Designing a minibinder against a putative pyridoxamine 5'-phosphate oxidase domain protein

How can a small protein cover a surface where aromatic rings and methionines lie among lysines, arginines and histidines? Burying nonpolar groups is generally favorable, while burying charged ones is costly unless they find partners. This site belongs to a putative pyridoxamine 5'-phosphate oxidase domain-containing protein from a marine sediment metagenome, and the binder has 68 residues. All structures and binding effects here are computed predictions, not measurements.

Target sequence: MSFEAFMKRACIQTAVYWNAPVAAEDGSNTFATPTEISCLWKDKITMMRDNDGKDIISKASVHVLEDIDEMGMLFLGTLADLSTAQKADPRKVSNAYEIKVFVKTPGRHLNGEFARRAML

Starting binder: MKLTKEEIIRYLKEKGQTIKLADGIYITAAAEDEDGNPLVLVEDENLNVDVLTYKEMPDEYDVEEILN

The predicted pose of the binder on its target:
Amino acid sequence: MSFEAFMKRACIQTAVYWNAPVAAEDGSNTFATPTEISCLWKDKITMMRDNDGKDIISKASVHVLEDIDEMGMLFLGTLADLSTAQKADPRKVSNAYEIKVFVKTPGRHLNGEFARRAML
Amino acid sequence: MKLTKEEIIRYLKEKGQTIKLADGIYITAAAEDEDGNPLVLVEDENLNVDVLTYKEMPDEYDVEEILN
């Protein structure tokens, strides 16, 4: 079984994902409509370095099946768990977390497969 | 403590837990192939990953901690 086929079978949880916010004309940051994605969410504290070389503490490691934006946000749950206002602004969701680092590592076999993780 | 590979898979599948081994090695997920054979995801602290088949797993593991 391929690594990606394994990850599809392992990612049985659902998260709500927001892309990175964009600046509005008034200088505020706004989020686009979020989507549901499959994930494997582990509440594992990891000490690591970000892309700028800064030491960070990640509260959770979230495996995903697709590339997602560093600076986006994740909430473990479904769109139905959120109000319209929460969908429009994940900063109103107490357990939505900003993605600190998105890590993409090659699989163990030379076939172009990747492990994809959002470190929160 | 010592856990069998069957117990490891049960913790991963039924309780959604992570198994910490010595030296920063973790077993973090289990799934099944098309024939129902178990496989597990193994990670280190440098975020390297590997998938082990049931046959490739040792019969017993020296488990340091079970994480939620």
């Amino acid at each position: 079984m391929s690594f990606e086929a394994f990850m599809k079978r392992a990612c049985i949880q659902t998260a709500v994902y927001w892309n990175a916010p964009v600046a509005a004309e008034d200088g505020s940051n706004t989020f686009a409509t979020p989507t549901e994605i499959s994930c494997l969410w582990k509440d594992k504290i990891t000490m690591m370095r970000d892309n700028d070389g800064k030491d960070i503490i990640s509260k959770a490691s979230v495996h995903v099946l697709e590339d997602i934006d560093e600076m986006g946000m994740l909430f473990l749950g479904t769109l139905a768990d959120l109000s319209t206002a929460q969908k429009a602004d994940p900063r109103k969701v107490s357990n939505a977390y900003e993605i600190k680092v998105f890590v993409k590592t090659p699989g163990r076999h030379l076939n172009g497969e990747f492990a994809r993780r959002a470190m929160l | 403590m010592k856990l069998t590979k069957e117990e490891i898979i049960r913790y991963l599948k039924e309780k959604g837990q992570t198994i910490k081994l010595a030296d920063g090695i973790y077993i973090t997920a289990a799934a099944e192939d098309e024939d129902g054979n178990p496989l597990v995801l193994v990670e280190d602290e440098n975020l390297n990953v590997d998938v082990l088949t049931y046959k490739e797993m040792p019969d017993e593991y020296d488990v340091e901690e079970i994480l939620n």

Each variant is made from the best design so far, called the incumbent, and compared with it. Residues belong to the binder unless marked as the target's.

1. Problem: Strand residue Glu43 hydrogen-bonds to target His63 and forms a salt bridge with target Arg117. Strand residue Gln17 grazes target Lys42, and loop residue Glu34 grazes target Arg9. What does Q17M+E34M+E43M do? Solution: It is predicted to weaken binding greatly, and no reliable complex emerges. Methionine cannot replace the charge pairing of Glu43, a plausible cause, although the three changes are not separated.

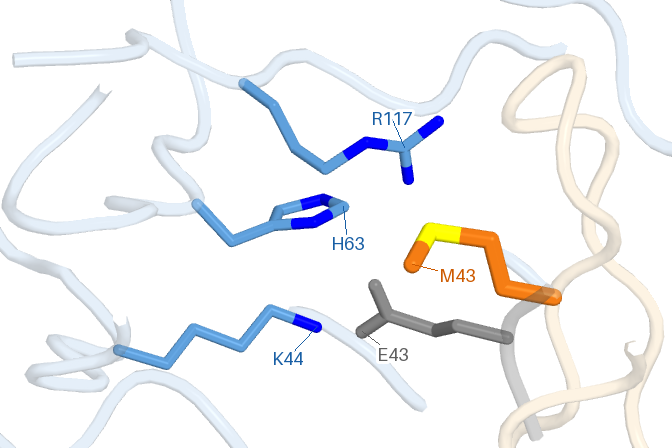
E43M beside target Lys44, His63 and Arg117, with the old side chain gray, the new one orange and target residues blue. Here and below, any dashes link polar atoms that lie close in one sampled model; some don't hold up in repeat predictions, and the text doesn't count them.

2. Problem: Strand residue Asp33 rests against target Met1 and hydrogen-bonds through its backbone to target Arg9, which Glu34 brushes. How does D33M+E34K fare? Solution: Predicted binding is much weaker, and the binder's placement is uncertain. Removing two acids and adding a lysine near an arginine may spoil the local charge balance.

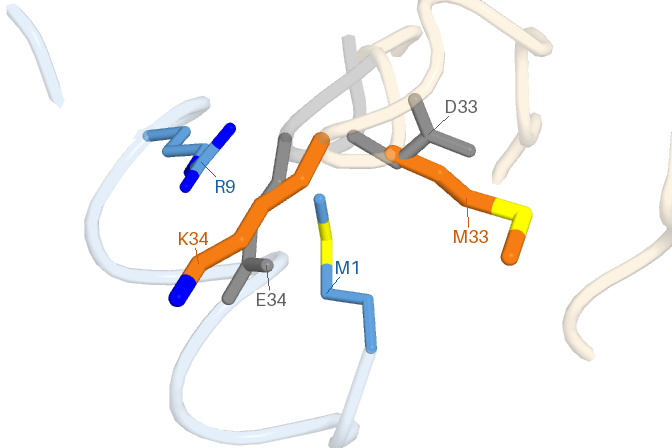
D33M+E34K beside target Met1 and Arg9.

3. Problem: Val40 lightly touches target Phe6, while Glu43, on the same strand, pairs with target His63 and Arg117. What follows from V40E+E43R? Solution: The pair is predicted to weaken binding sharply, leaving no dependable arrangement. Arg43 could repel target Arg117, and a charge at position 40 may carry its own cost.

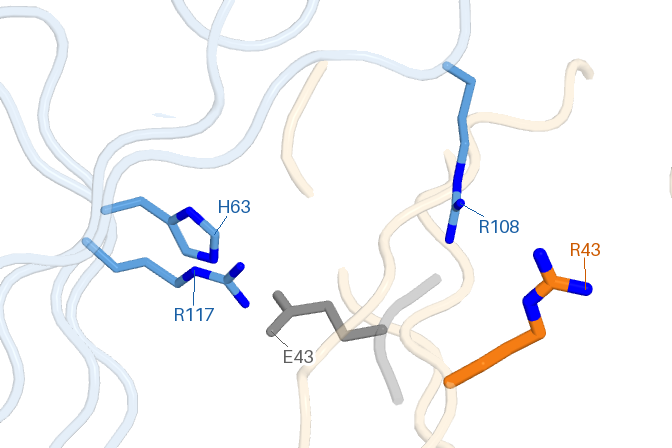
E43R overlaid on the earlier design's pose, with target His63, Arg108 and Arg117.

4. Problem: Two strand residues are involved: Tyr26 lies against target Lys44, and Asn48 just reaches target Arg117. What is the effect of Y26W+N48W? Solution: A large weakening is predicted, with no trustworthy docking. One or both bulky indole rings may not fit.

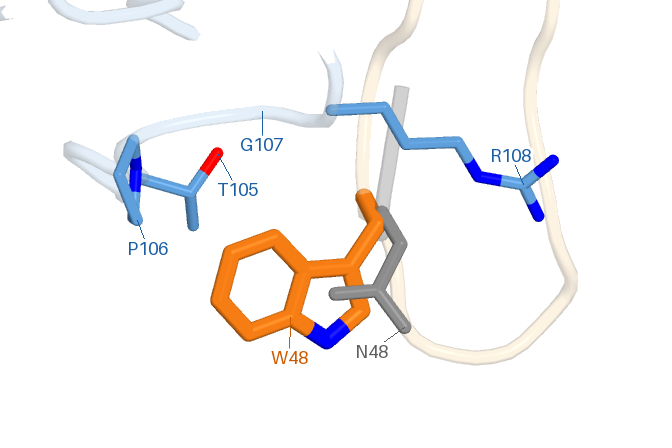
N48W beside target Thr105, Pro106, Gly107 and Arg108.

5. Problem: On the binder's strands, Ala29 grazes target Phe6, Ala10 and Leu40; Leu39 contacts target Met1 and Phe6; and Val49 contacts target Phe3 and Ala115. What does A29R+L39A+V49I do? Solution: It is predicted to weaken binding severely, and the binder cannot be placed reliably. A long, charged arginine facing nonpolar residues is a reasonable suspect, but no change is tested alone.

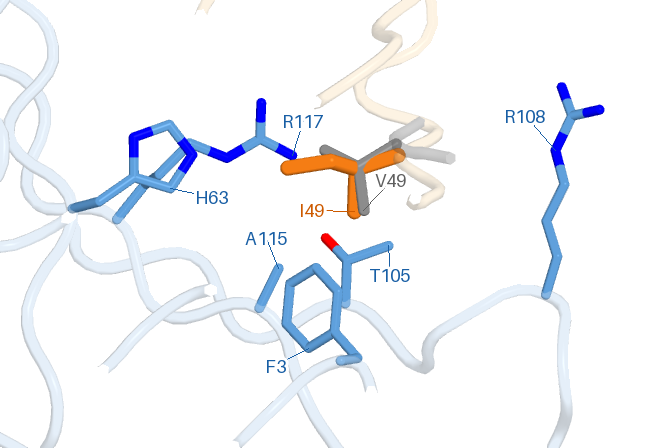
V49I beside target Phe3, His63, Thr105, Arg108, Ala115 and Arg117.

6. Problem: The strand backbone at Glu32 hydrogen-bonds to target Arg9. On another strand, Leu47 sits against target Val103 and Arg117, bonding to the latter through its backbone. How does E32M+L47R compare? Solution: Binding is predicted to weaken. The binder shifts, leaving Met32 only grazing target Phe3 and Arg47 grazing target Ile12. Ala31 loses its packing with target Arg9, and Val49 with target Phe3. Arginine probably suits the partly nonpolar, partly positive surroundings of Leu47 poorly.

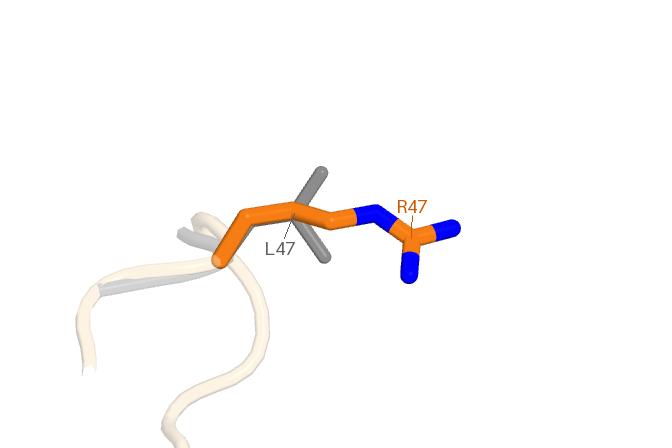
L47R with the old binder overlaid on the new pose and no target residue near enough to draw.

7. Problem: Helix residue Lys13 has no consistent target contact, while strand residue Val51 meets target Phe3 and Phe6. What follows from K13Q+V51L? Solution: This variant is predicted to strengthen binding and becomes the incumbent. Leu51 keeps both rings, Ala29 gains packing with target Phe6, and Leu41 with target Phe3, though Leu47 stops packing against target Arg117. Gln13 stays clear of the interface, so a better fit from leucine is the likelier explanation, though unproven.

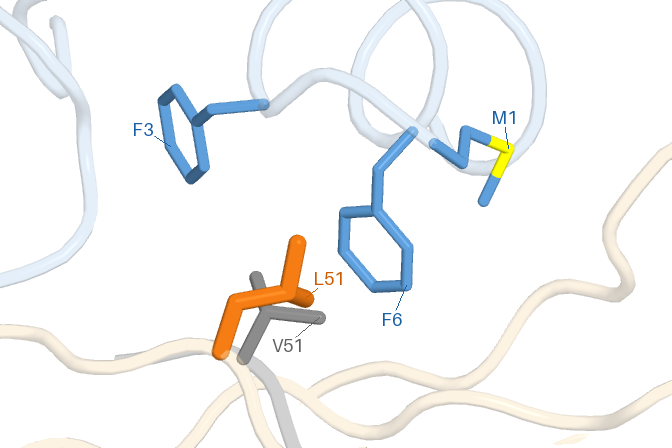
V51L beside target Met1, Phe3 and Phe6.

8. Problem: Leu51 now lies against target Phe3 and Phe6. What does L51M do? Solution: Predicted binding is essentially unchanged, and leucine stays. Met51 touches both rings and hydrogen-bonds through its backbone to target His109. Leu41 gains target Met7, but other contacts lapse, including Ala29 with target Phe6. The position appears to accept either sizeable nonpolar side chain.

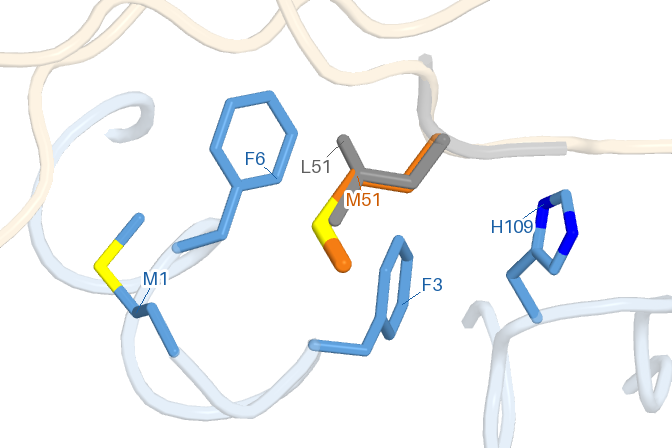
L51M beside target Met1, Phe3, Phe6 and His109.

9. Problem: Strand residue Ala31 nestles against Phe6 and Arg9 of a target helix. How does A31L fare? Solution: The change is predicted to weaken binding. Leu31 also reaches target Ala10, but Asp33 loses target Met1 and Arg9, and Gln17 loses its backbone bond to target Lys42. The extra bulk probably pushes other parts of the binder away.

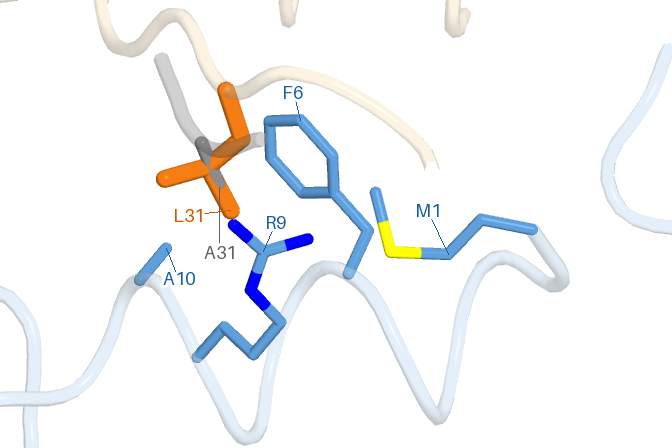
A31L beside target Met1, Phe6, Arg9 and Ala10.

10. Problem: On three strands, Thr18 brushes target Lys42, Asp33 meets target Met1 and Arg9, and Leu41 covers target Phe3 and Phe6. What is the effect of T18D+D33E+L41M? Solution: Weaker binding is predicted. Yet Asp18 forms salt bridges with target Lys42 and Lys44, Glu33 bonds to the backbone of target Met1, and Met41 adds target Met7. Backbone bonds from position 33 to target Arg9 and from Gln17 to target Lys42 disappear, perhaps outweighing those gains.

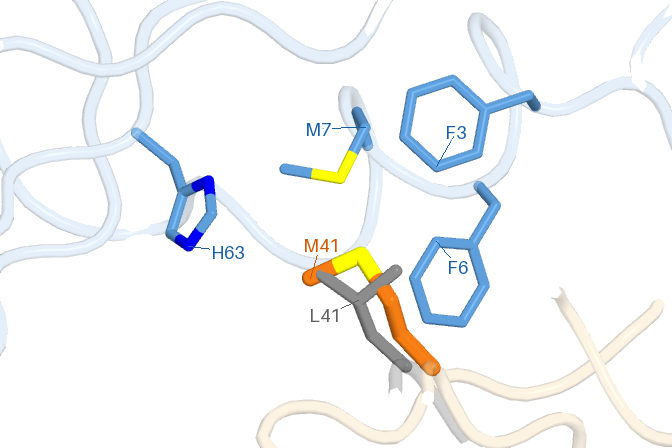
L41M beside target Phe3, Phe6, Met7 and His63.

11. Problem: Asp50 hydrogen-bonds to target His109, and its strand neighbor Leu51 contacts target Phe3 and Phe6. What does D50M+L51Q do? Solution: It is predicted to weaken binding. Met50 finds no lasting partner. Gln51 keeps target Phe6 and bonds to the backbone of target Met1, but gives up target Phe3. Each position seems to receive the opposite polarity from what its surroundings favor, though either change could dominate.

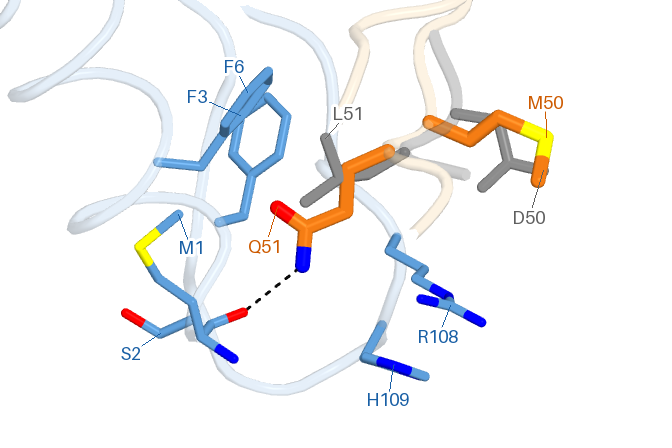
D50M+L51Q beside target Met1, Ser2, Phe3, Phe6, Arg108 and His109.

12. Problem: Loop residue Glu45 makes no persistent contact with the target. What follows from E45D? Solution: Binding is predicted to strengthen, and the change is carried forward. Asp45 only grazes target Met47, while Val49 gains packing with target Leu110. The shorter acid may adjust the loop and the following strand, but its own contacts do not explain the gain.

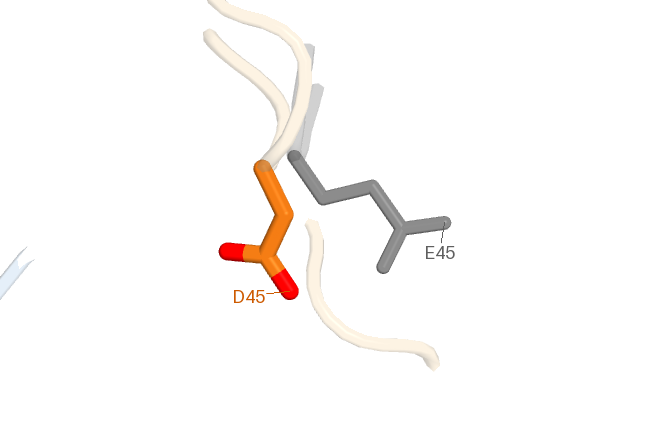
E45D, with no target residue near enough to draw.

13. Problem: Glu43 pairs with target His63 and Arg117, while Leu47 contacts target Val103 and bonds through its backbone to target Arg117. How does E43D+L47Y compare? Solution: The pair is predicted to weaken binding. Asp43 retains both partners, and Tyr47 spreads over target Met48, Val103 and Met119, with hydrogen bonds to target Arg49 and Thr105. Val49 loses target Leu110, which may matter, but the contacts offer no clear explanation.

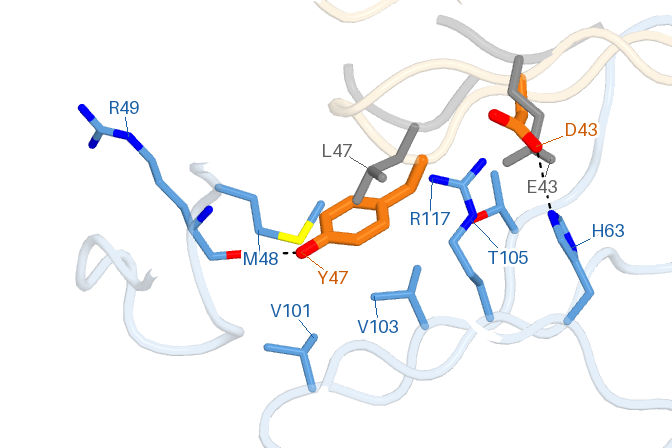
E43D+L47Y beside target Met48, Arg49, His63, Val101, Val103, Thr105 and Arg117.

14. Problem: Strand residue Val40 makes only glancing contact with target Phe6. What does V40L do? Solution: Predicted binding weakens. Leu40 touches that ring just as lightly, so contacts do not account for it. Valine's preference for strands may help shape the binder, which would also fit the variant containing V40E.

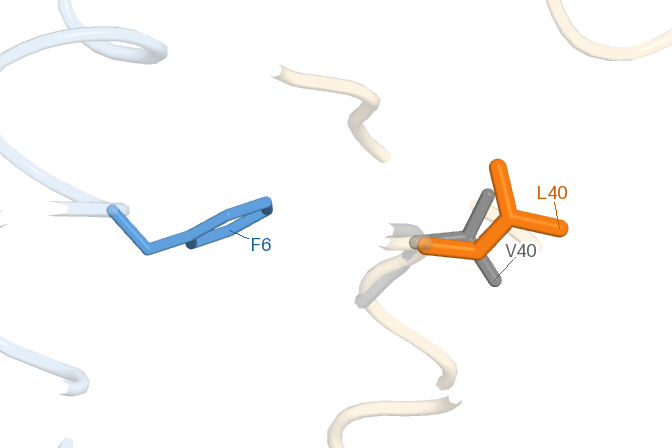
V40L beside target Phe6.

15. Problem: Helix residue Leu12 has no regular target contact, strand residue Thr28 bonds through its backbone to target Lys42, and Leu39 contacts target Met1 and Phe6. How does L12V+T28V+L39S fare? Solution: It is predicted to strengthen binding and becomes the incumbent. Val12 remains apart, Val28 keeps the backbone bond, and Ser39 keeps only target Phe6. Gly16 gains a backbone bond to target Lys42, Ala31 reaches target Ala10, and Glu43 trades target His63 for a salt bridge with target Lys44. Asp33 loses target Arg9, and Val49 loses target Ala115. The binder may settle more favorably overall, but no single change can be credited.

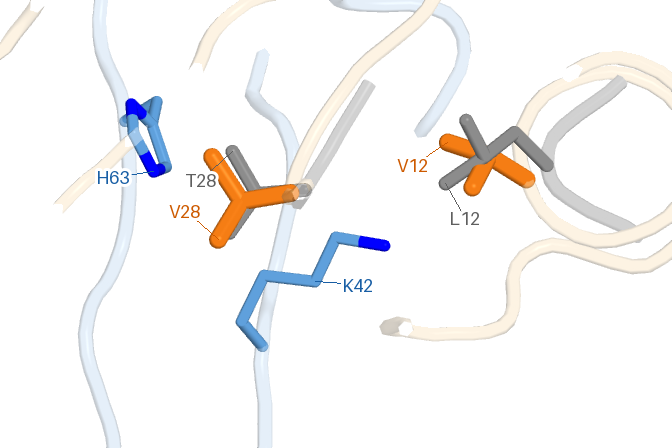
L12V+T28V with target Lys42 and His63.

16. Problem: Leu41 covers target Phe3 and Phe6. Leu47 lies among target Met48, Val103 and Met119, its backbone bonded to target Arg117. What is the effect of L41N+L47V? Solution: Binding is predicted to weaken greatly, with no credible bound arrangement. A polar amide facing the rings and a shorter side chain at position 47 probably undermine one or both nonpolar patches.

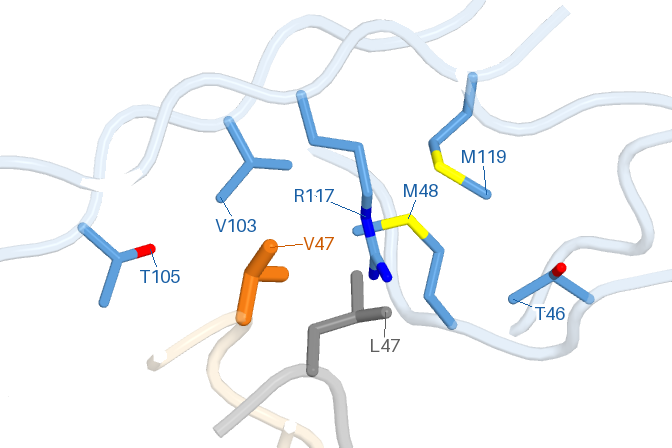
L47V beside target Thr46, Met48, Val103, Thr105, Arg117 and Met119.

The best design is variant 15, which carries L12V+K13Q+T28V+L39S+E45D+V51L and is predicted to bind far more strongly than the starting binder.

Final binder: MKLTKEEIIRYVQEKGQTIKLADGIYIVAAAEDEDGNPSVLVEDDNLNVDLLTYKEMPDEYDVEEILN

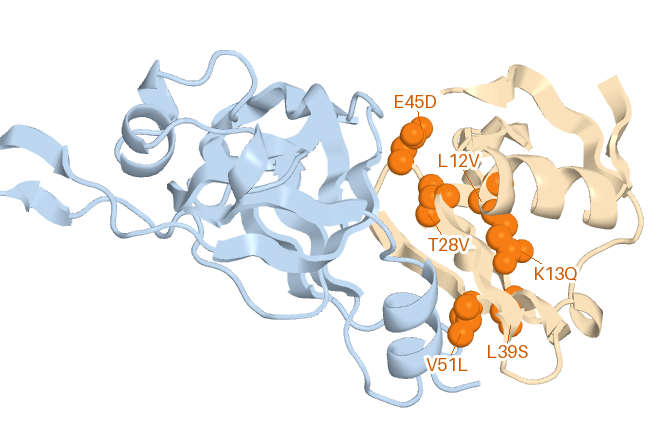
The final complex, with the target pale blue, the binder pale orange and side chains that differ from the start as orange spheres.

What does this target want from a binder? The predictions favor a nonpolar strand surface over target Phe3 and Phe6, with leucine at 41, leucine or methionine at 51, and small alanines at 31 and probably 29. Position 39 can be as small as serine. Leu47 covers a second patch, formed by target Met48, Val103 and Met119.

Around these patches, the predictions favor acids facing the target's basic residues: Glu43 with target Lys44 and Arg117, and Asp50 with target Arg108 and His109. Backbone hydrogen bonds join Gly16, Gln17 and Val28 to target Lys42, Glu32 to target Arg9, and Val49 and Leu51 to target Arg108.

They disfavor leucine at 31 or 40. Less certainly, since the changes came in groups, they disfavor losing the acid at 43 or 50, replacing Leu47, putting polar side chains at 29, 41 or 51, and placing tryptophans at 26 and 48. Extra contacts alone are a poor guide to predicted binding, so check what each change displaces.